The target is a bacterial type II toxin-antitoxin system MqsA family antitoxin, possibly a single domain of it.

Target sequence: MTCGICGETTTDGHVTVTLERGRTVAVFRGVPAQVCPQCGEEWVDGEDAKRLDAALAKLVEAGVQVDVRDYAAAA

Starting nanobody, numbered sequentially rather than by an antibody scheme: QVQLVESGGGLVQAGGSLRLSCAASGFTDSYNRSAWYRQAPGKEREWVAAIRIDDGTTKYADSVKGRFTISRDNAKNTVYLQMNSLKPEDTAVYYCYVSNLERYWGQGTQVTVSA

Nothing here has been measured: the structures and all changes in binding are a model's predictions.

The first step combines S30G, R33K and K59R, and the variant underperforms the starting design in silico. In the parent, Ser30 of CDR1 pairs its backbone with that of the target's Glu20, Arg33 forms a salt bridge with target Glu41 and a hydrogen bond to the backbone of Gly40, and Lys59 of CDR2 bonds to the target backbone at Pro37 and Gln38. Exchanging lysine and arginine preserves charge but alters reach and bonding geometry, while glycine may loosen the loop. The variant has no reliable pose, so its own contacts are unknown.

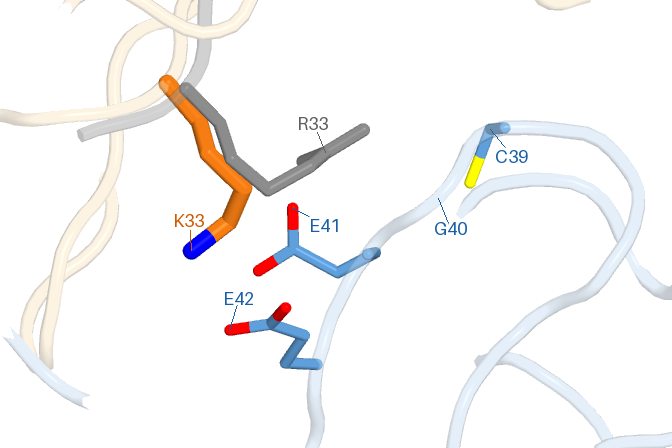
R33K beside target Cys39, Gly40, Glu41 and Glu42, with the old side chain gray, the new one orange and the target's residues blue. Throughout, dashed lines are the polar contacts of just the one model drawn; the discussion ignores those that don't recur across predictions.

With T28R, L101I and R103L, predicted binding is weaker than the parent's. Thr28 only grazes the target, but the two CDR3 residues are well engaged. Leu101 rests against target Leu19, Val44 and Leu52, while Arg103 pairs with Glu41, bonds to the backbone of Glu42 and lies against Trp43. Isoleucine branches closer to the backbone than leucine, and leucine cannot replace arginine's polar contacts. Either could explain why the complex becomes uncertain.

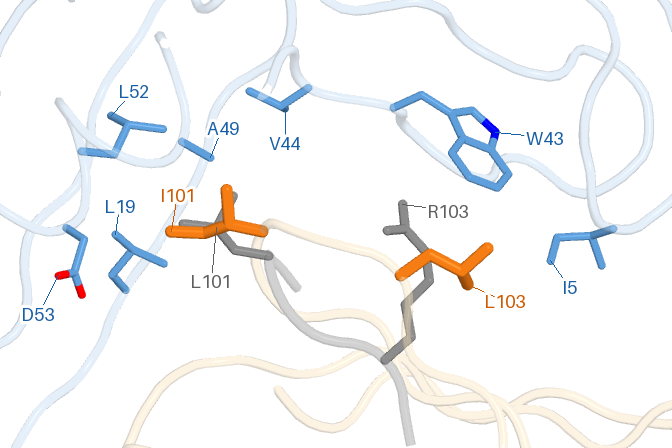
L101I and R103L with target Leu19, Trp43, Val44 and Leu52.

E102Y on its own underperforms in silico. Glu102 of CDR3 has no steady contact to lose, and the tyrosine variant is not placed with confidence, so the contacts leave this result unexplained.

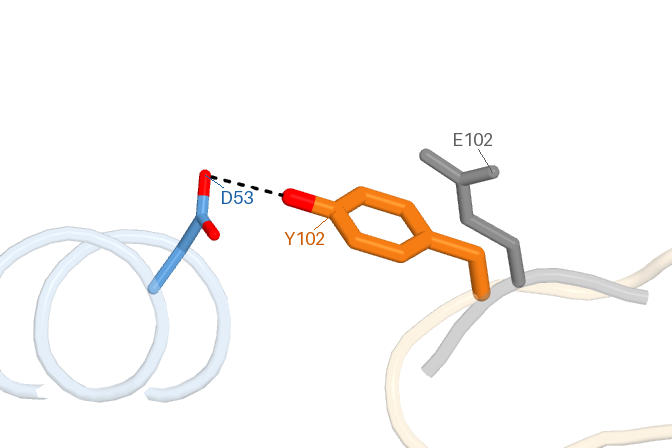
E102Y near target Asp53.

When R103L is made alone, the modelled interface deteriorates and no dependable pose remains. Leucine could in principle still lean on the target's Trp43, but it can neither pair with Glu41 nor offer a side-chain hydrogen bond to Glu42. The position therefore seems to need more than hydrophobic bulk.

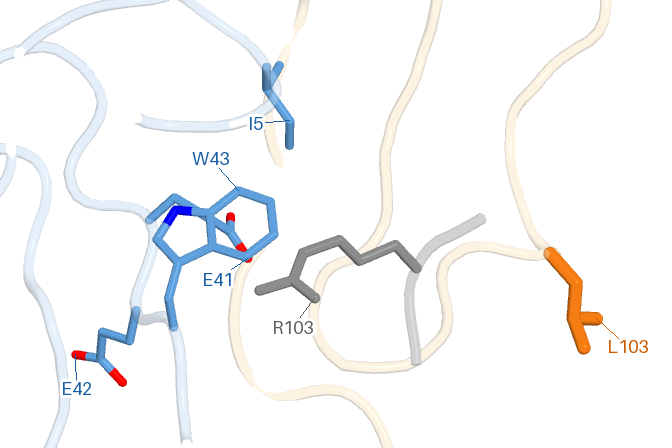
R103L laid onto the parent's pose, with target Glu41, Glu42 and Trp43.

The combination of S30T, S99K and L101F gives weaker predicted binding. Ser99 of CDR3 hydrogen-bonds to the target's Glu41 in the parent. Lysine complements that charge but may be too long for a spot where serine already reaches. Phenylalanine may likewise crowd the hydrophobic patch that Leu101 occupies, and threonine adds a branch beside the CDR1 backbone pairing. Without a settled pose, these possibilities cannot be separated.

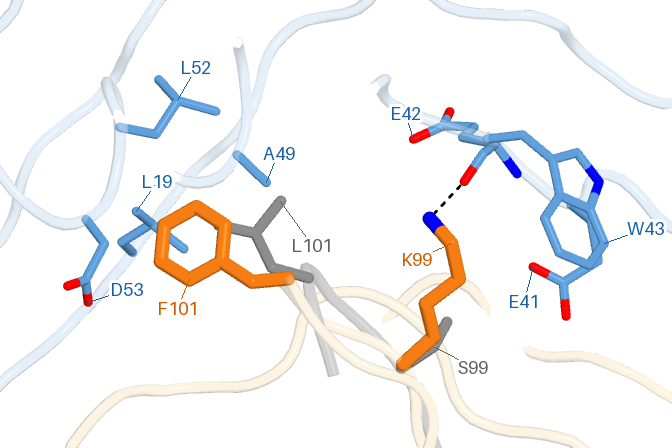
L101F and S99K with target Leu19, Glu41, Trp43 and Leu52.

Next come S30G, R33Y and S99P, which together underperform in silico and leave the binding mode unresolved. Two of the binder's polar links to target Glu41 are removed, the charge of Arg33 and the hydroxyl of Ser99. Proline also constrains the CDR3 backbone while glycine frees that of CDR1, so the result says little about any one substitution.

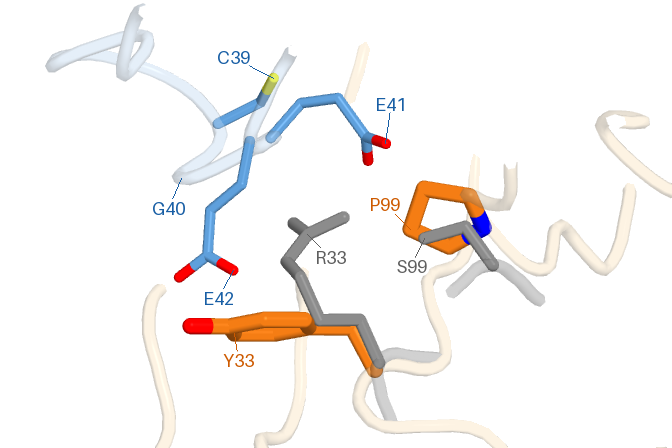
R33Y and S99P laid onto the parent's pose, with target Cys39 to Glu42.

Under N32T, R33N and S99D, the modelled interface deteriorates. Asn32 only brushes target Thr16, so the other changes are the likelier causes. Asparagine lacks the length and charge of Arg33, and Asp99 would put a carboxylate next to the target's Glu41. Repulsion is plausible, although no reliable structure is available to show it.

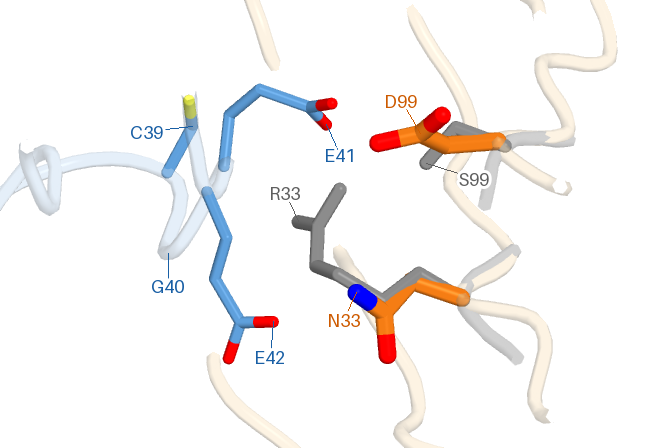
R33N and S99D laid onto the parent's pose, with target Cys39 to Glu42.

Predicted binding is weaker for S30R, S99A and L101R, and the placement is uncertain. Alanine removes the hydroxyl that bonds to target Glu41, and Arg101 would bring a charge to the nonpolar surface of target Leu19, Val44 and Leu52. Even on an acidic target, added positive charge presumably helps only where it finds a partner.

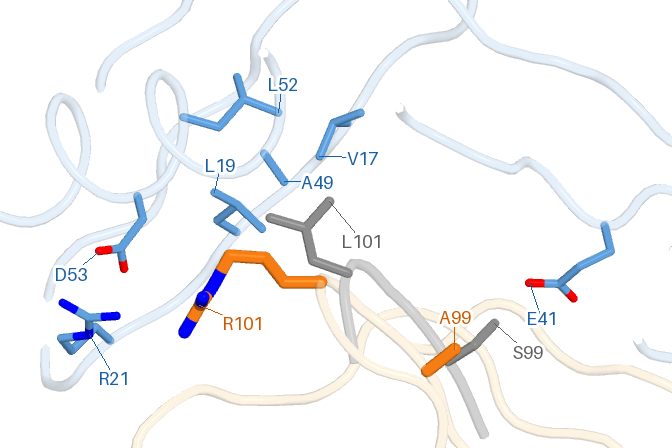
L101R and S99A with target Leu19, Glu41, Leu52 and Asp53.

The variant carrying R52K, S99K and R103G underperforms the parent in silico, with no convincing pose. Arg52 of CDR2 forms a salt bridge with target Glu42, which lysine might keep with fewer hydrogen bonds. Gly103 gives up the entire side chain that spans target Glu41 to Trp43, and a lysine at position 99 evidently does not make up for the combined changes.

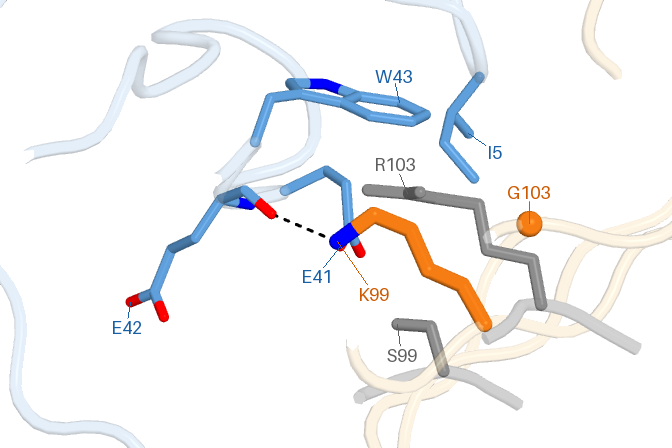
S99K and R103G with target Glu41, Glu42 and Trp43.

D29S, Y97F and R103S cause the modelled interface to deteriorate. Each removes a polar group that the parent uses: the Asp29 carboxylate paired with target Arg21, the Tyr97 hydroxyl that can bond to target Glu41, and the Arg103 guanidinium. Phenylalanine keeps a ring that could cover the target's Ile5, but the complex is too uncertain to confirm this.

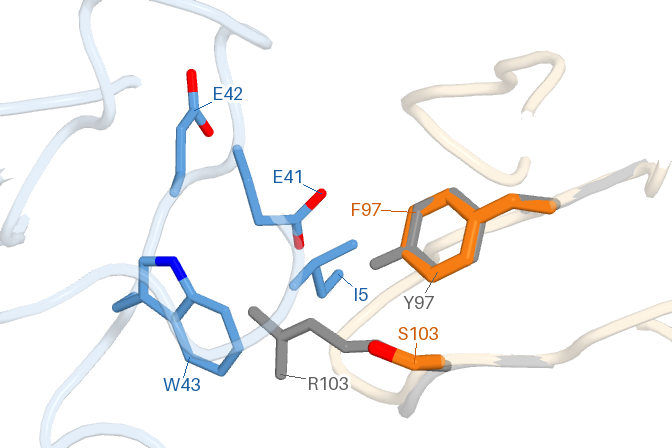
Y97F and R103S laid onto the parent's pose, with target Ile5, Glu41 and Trp43.

With D29N, S30H and N100D, predicted binding is weaker and the pose is undetermined. Asparagine keeps the shape of Asp29 without the charge that attracts target Arg21. Asp100 cannot donate a side-chain hydrogen bond, which may cost the link that Asn100 makes to the backbone of target Thr18. Histidine adds bulk beside the backbone pairing with target Glu20.

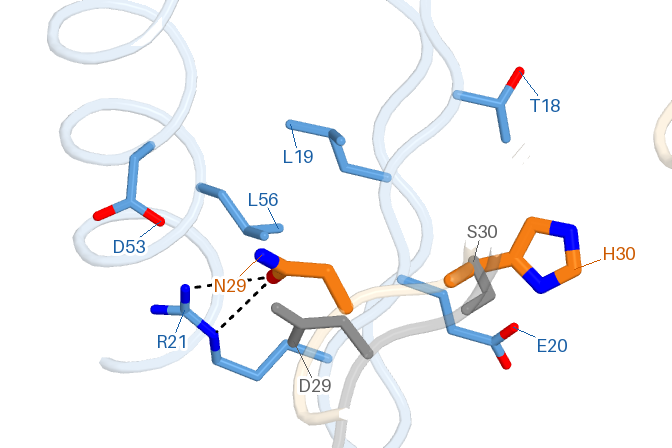
D29N and S30H with target Thr18, Glu20 and Arg21.

R33Y, T57S and E102Y together outperform the parent in silico by a wide margin, and all three are carried forward. Tyr33 gives up the salt bridge to target Glu41, but lies across Cys39, Gly40 and Glu41 and bonds to the backbone of Cys39. Tyr102 packs against the target's helical Asp53 and hydrogen-bonds to it, where glutamate would offer only a like charge. Position 57 has no steady contact before or after.

Neighbouring binder residues adjust too. Trp47 gains contact with target Ile5 and Cys6, and Arg52 now bonds to the backbone of Gly40, while Tyr37 leaves Ile5 and Lys59 loses its backbone bonds. Both tyrosines appeared earlier in variants that underperformed, E102Y alone and R33Y with S30G and S99P. Their value thus seems to depend on context, perhaps because they support the pose from separate sites, and no single substitution can take the credit.

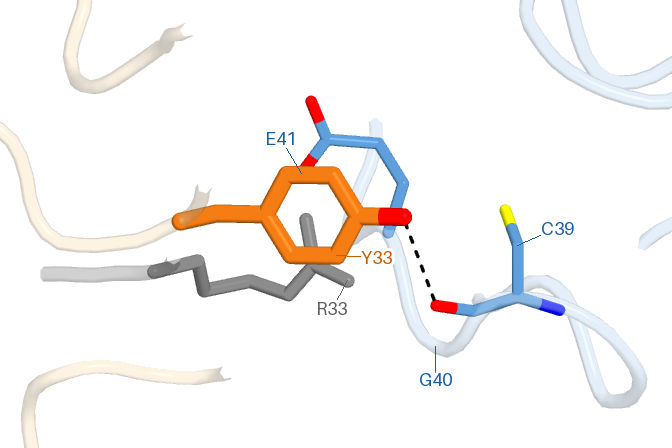
R33Y with target Cys39, Gly40 and Glu41.

On this new parent, D29A makes predicted binding much weaker. Alanine removes the salt bridge to target Arg21, and the complex loses its defined pose. As the only substitution in this step, it suggests that this charge pair is an important anchor for CDR1.

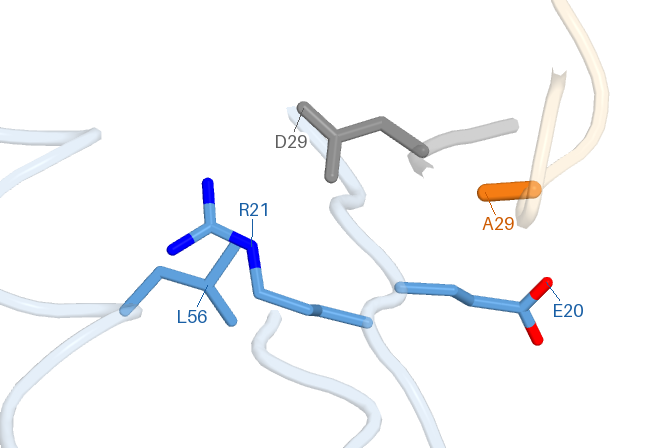
D29A with target Glu20, Arg21 and Leu56.

With Y31I the modelled interface improves, and the variant becomes the parent. Neither tyrosine nor isoleucine at this CDR1 position touches the target steadily. The gains appear elsewhere: Asn32 bonds to the backbone of target Thr18, and both Tyr33 and the framework's Trp105 gain contact with target Ile5. The smaller, branched side chain may act indirectly, by changing how the loop settles.

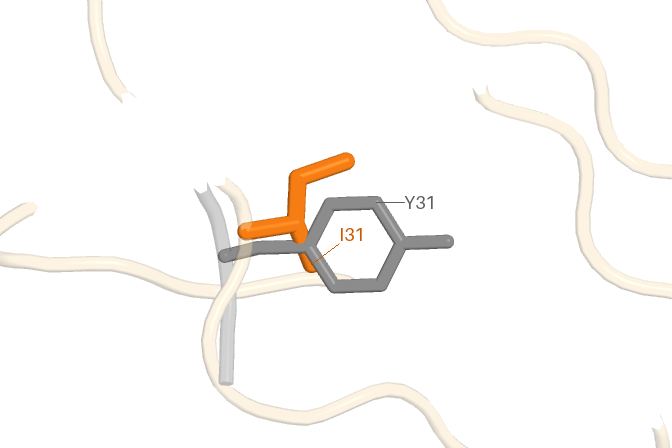
Y31I, with no target residue close enough to be drawn.

Y33R, I53T and Y102E underperform this parent heavily in silico and yield no trustworthy pose. Ile53 of CDR2 has no steady target contact, while the other two substitutions restore the starting residues. They remove the ring covering target Ile5 and Cys39 to Glu41, and return a negative charge to the vicinity of target Asp53. The result fits a joint contribution from the tyrosines, though I53T may also matter.

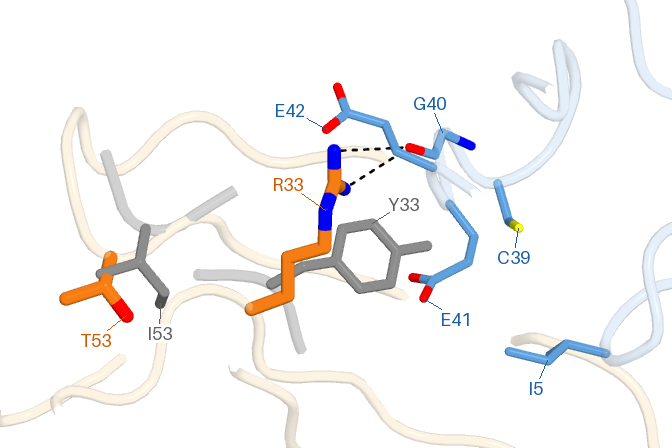
Y33R and I53T with target Ile5 and Cys39 to Glu42.

The modelled interface deteriorates sharply with N32D, Y97H and L101M. Aspartate may forfeit the bond from Asn32 to target Thr18, and histidine is smaller than Tyr97, which touches target Ile5, Glu41 and Trp43. Methionine is hydrophobic but more flexible than Leu101, which in this parent sits among target Leu19, Ala49, Leu52 and Asp53. The variant cannot be placed reliably, so the cause stays open.

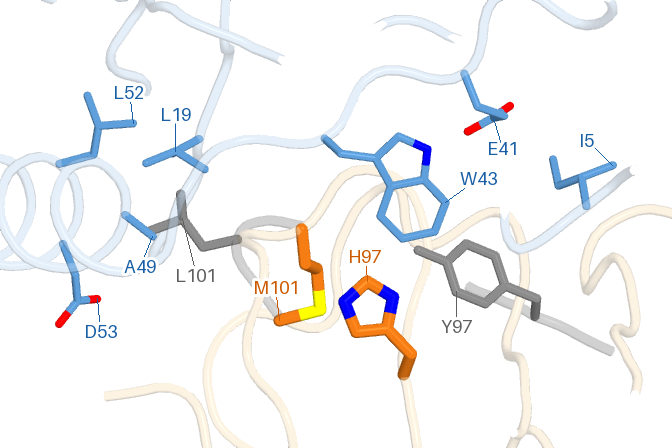
L101M and Y97H with target Ile5, Leu19, Glu41, Trp43 and Leu52.

Y102L alone leaves predicted binding far weaker and the pose in doubt. Leucine has neither the flat ring nor the hydroxyl with which Tyr102 meets target Asp53. Tyrosine therefore matters in this background, probably because it packs and bonds at once, although it did not help the starting design by itself.

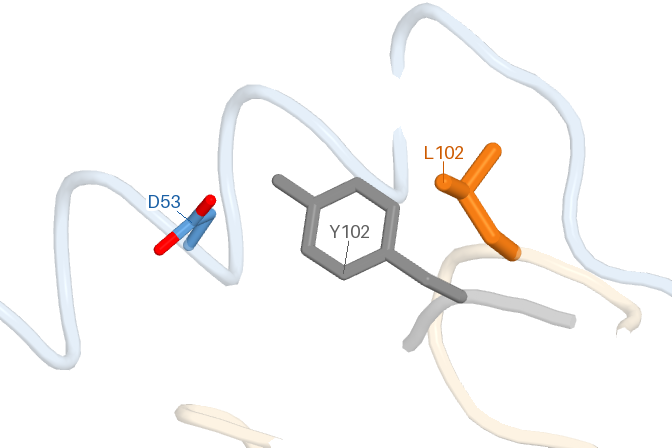
Y102L laid onto the parent's pose, with target Asp53.

Combining D29P, R52K and Y97R produces a variant that strongly underperforms in silico, without a well-defined complex. Proline removes the charge paired with target Arg21. Lysine may not reproduce the network of Arg52, which here reaches target Gly40, Glu41 and Glu42. Arg97 could pair with Glu41, but sacrifices the aromatic surface against target Ile5 and Trp43.

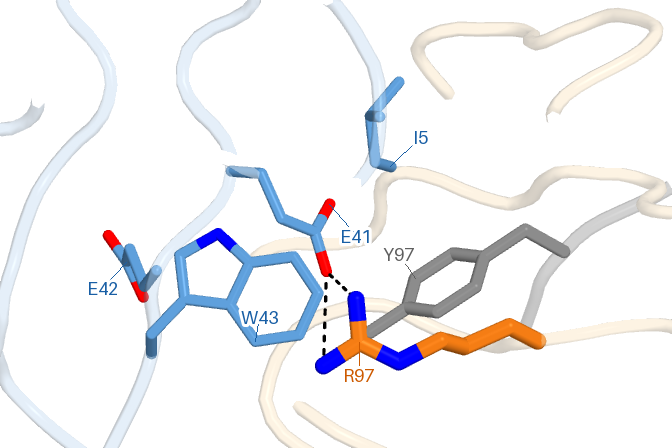
Y97R with target Ile5, Glu41, Glu42 and Trp43.

For S30T, Y33H and L101S, the modelled interface deteriorates greatly and no firm pose emerges. Threonine may disturb the bonds from Ser30 to the backbone of target Glu20. Histidine offers less surface and reach than Tyr33, and serine would leave the patch around target Leu19 and Leu52 largely uncovered. Any of these could contribute.

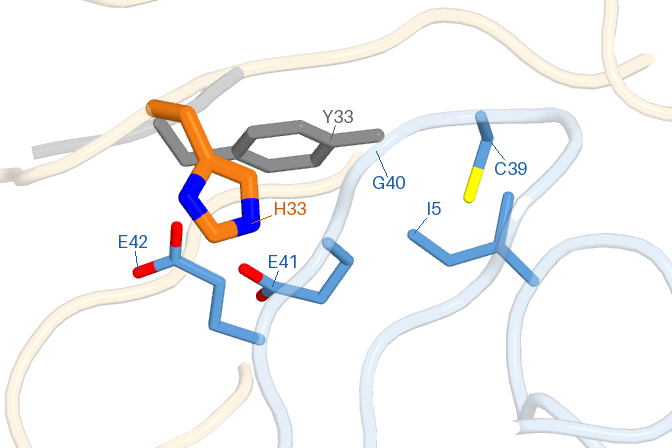
Y33H laid onto the parent's pose, with target Ile5 and Cys39 to Glu42.

The best design carries Y31I, R33Y, T57S and E102Y. It far outperforms the starting nanobody in silico, although its modelled interface is only moderately certain.

Its sequence is: QVQLVESGGGLVQAGGSLRLSCAASGFTDSINYSAWYRQAPGKEREWVAAIRIDDGSTKYADSVKGRFTISRDNAKNTVYLQMNSLKPEDTAVYYCYVSNLYRYWGQGTQVTVSA

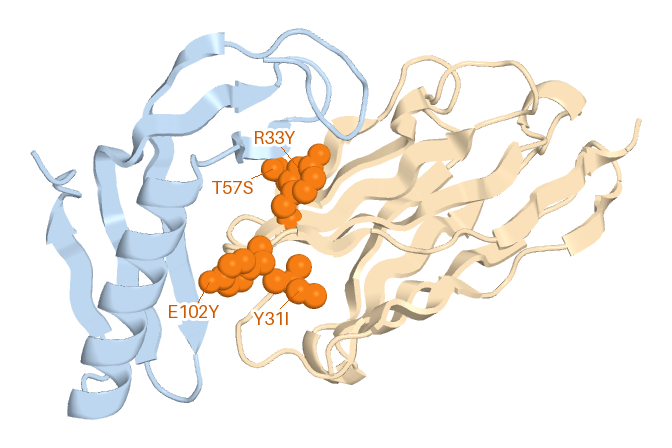
The final complex, with the target pale blue, the binder pale orange and the side chains that differ from the start as orange spheres.

The predictions favor a binder that surrounds the target's Glu41 and Glu42 with positive charges and hydrogen-bond donors, supplied here by Arg52, Tyr97, Ser99 and Arg103. They also favor an acidic residue at position 29 facing target Arg21, and tyrosines at 33 and 102 together, the first over target Cys39 to Glu41 and the second against Asp53. Single substitutions give the firmest support for Asp29, Arg103 and, in the improved background, Tyr102. Isoleucine is preferred to tyrosine at 31, apparently for an indirect effect on CDR1.

With less direct evidence, the models favor keeping Ser30 and Asn32 along the target strand from Thr18 to Glu20, leucine at 101 against target Leu19 and Leu52, and the aromatic framework residues Tyr37, Trp47 and Trp105 around target Ile5. They argue against removing the charges at 29 and 103 or replacing Tyr102 with a purely aliphatic residue. More tentatively, they also disfavor acids beside the target's acidic residues and polar side chains on its hydrophobic patch.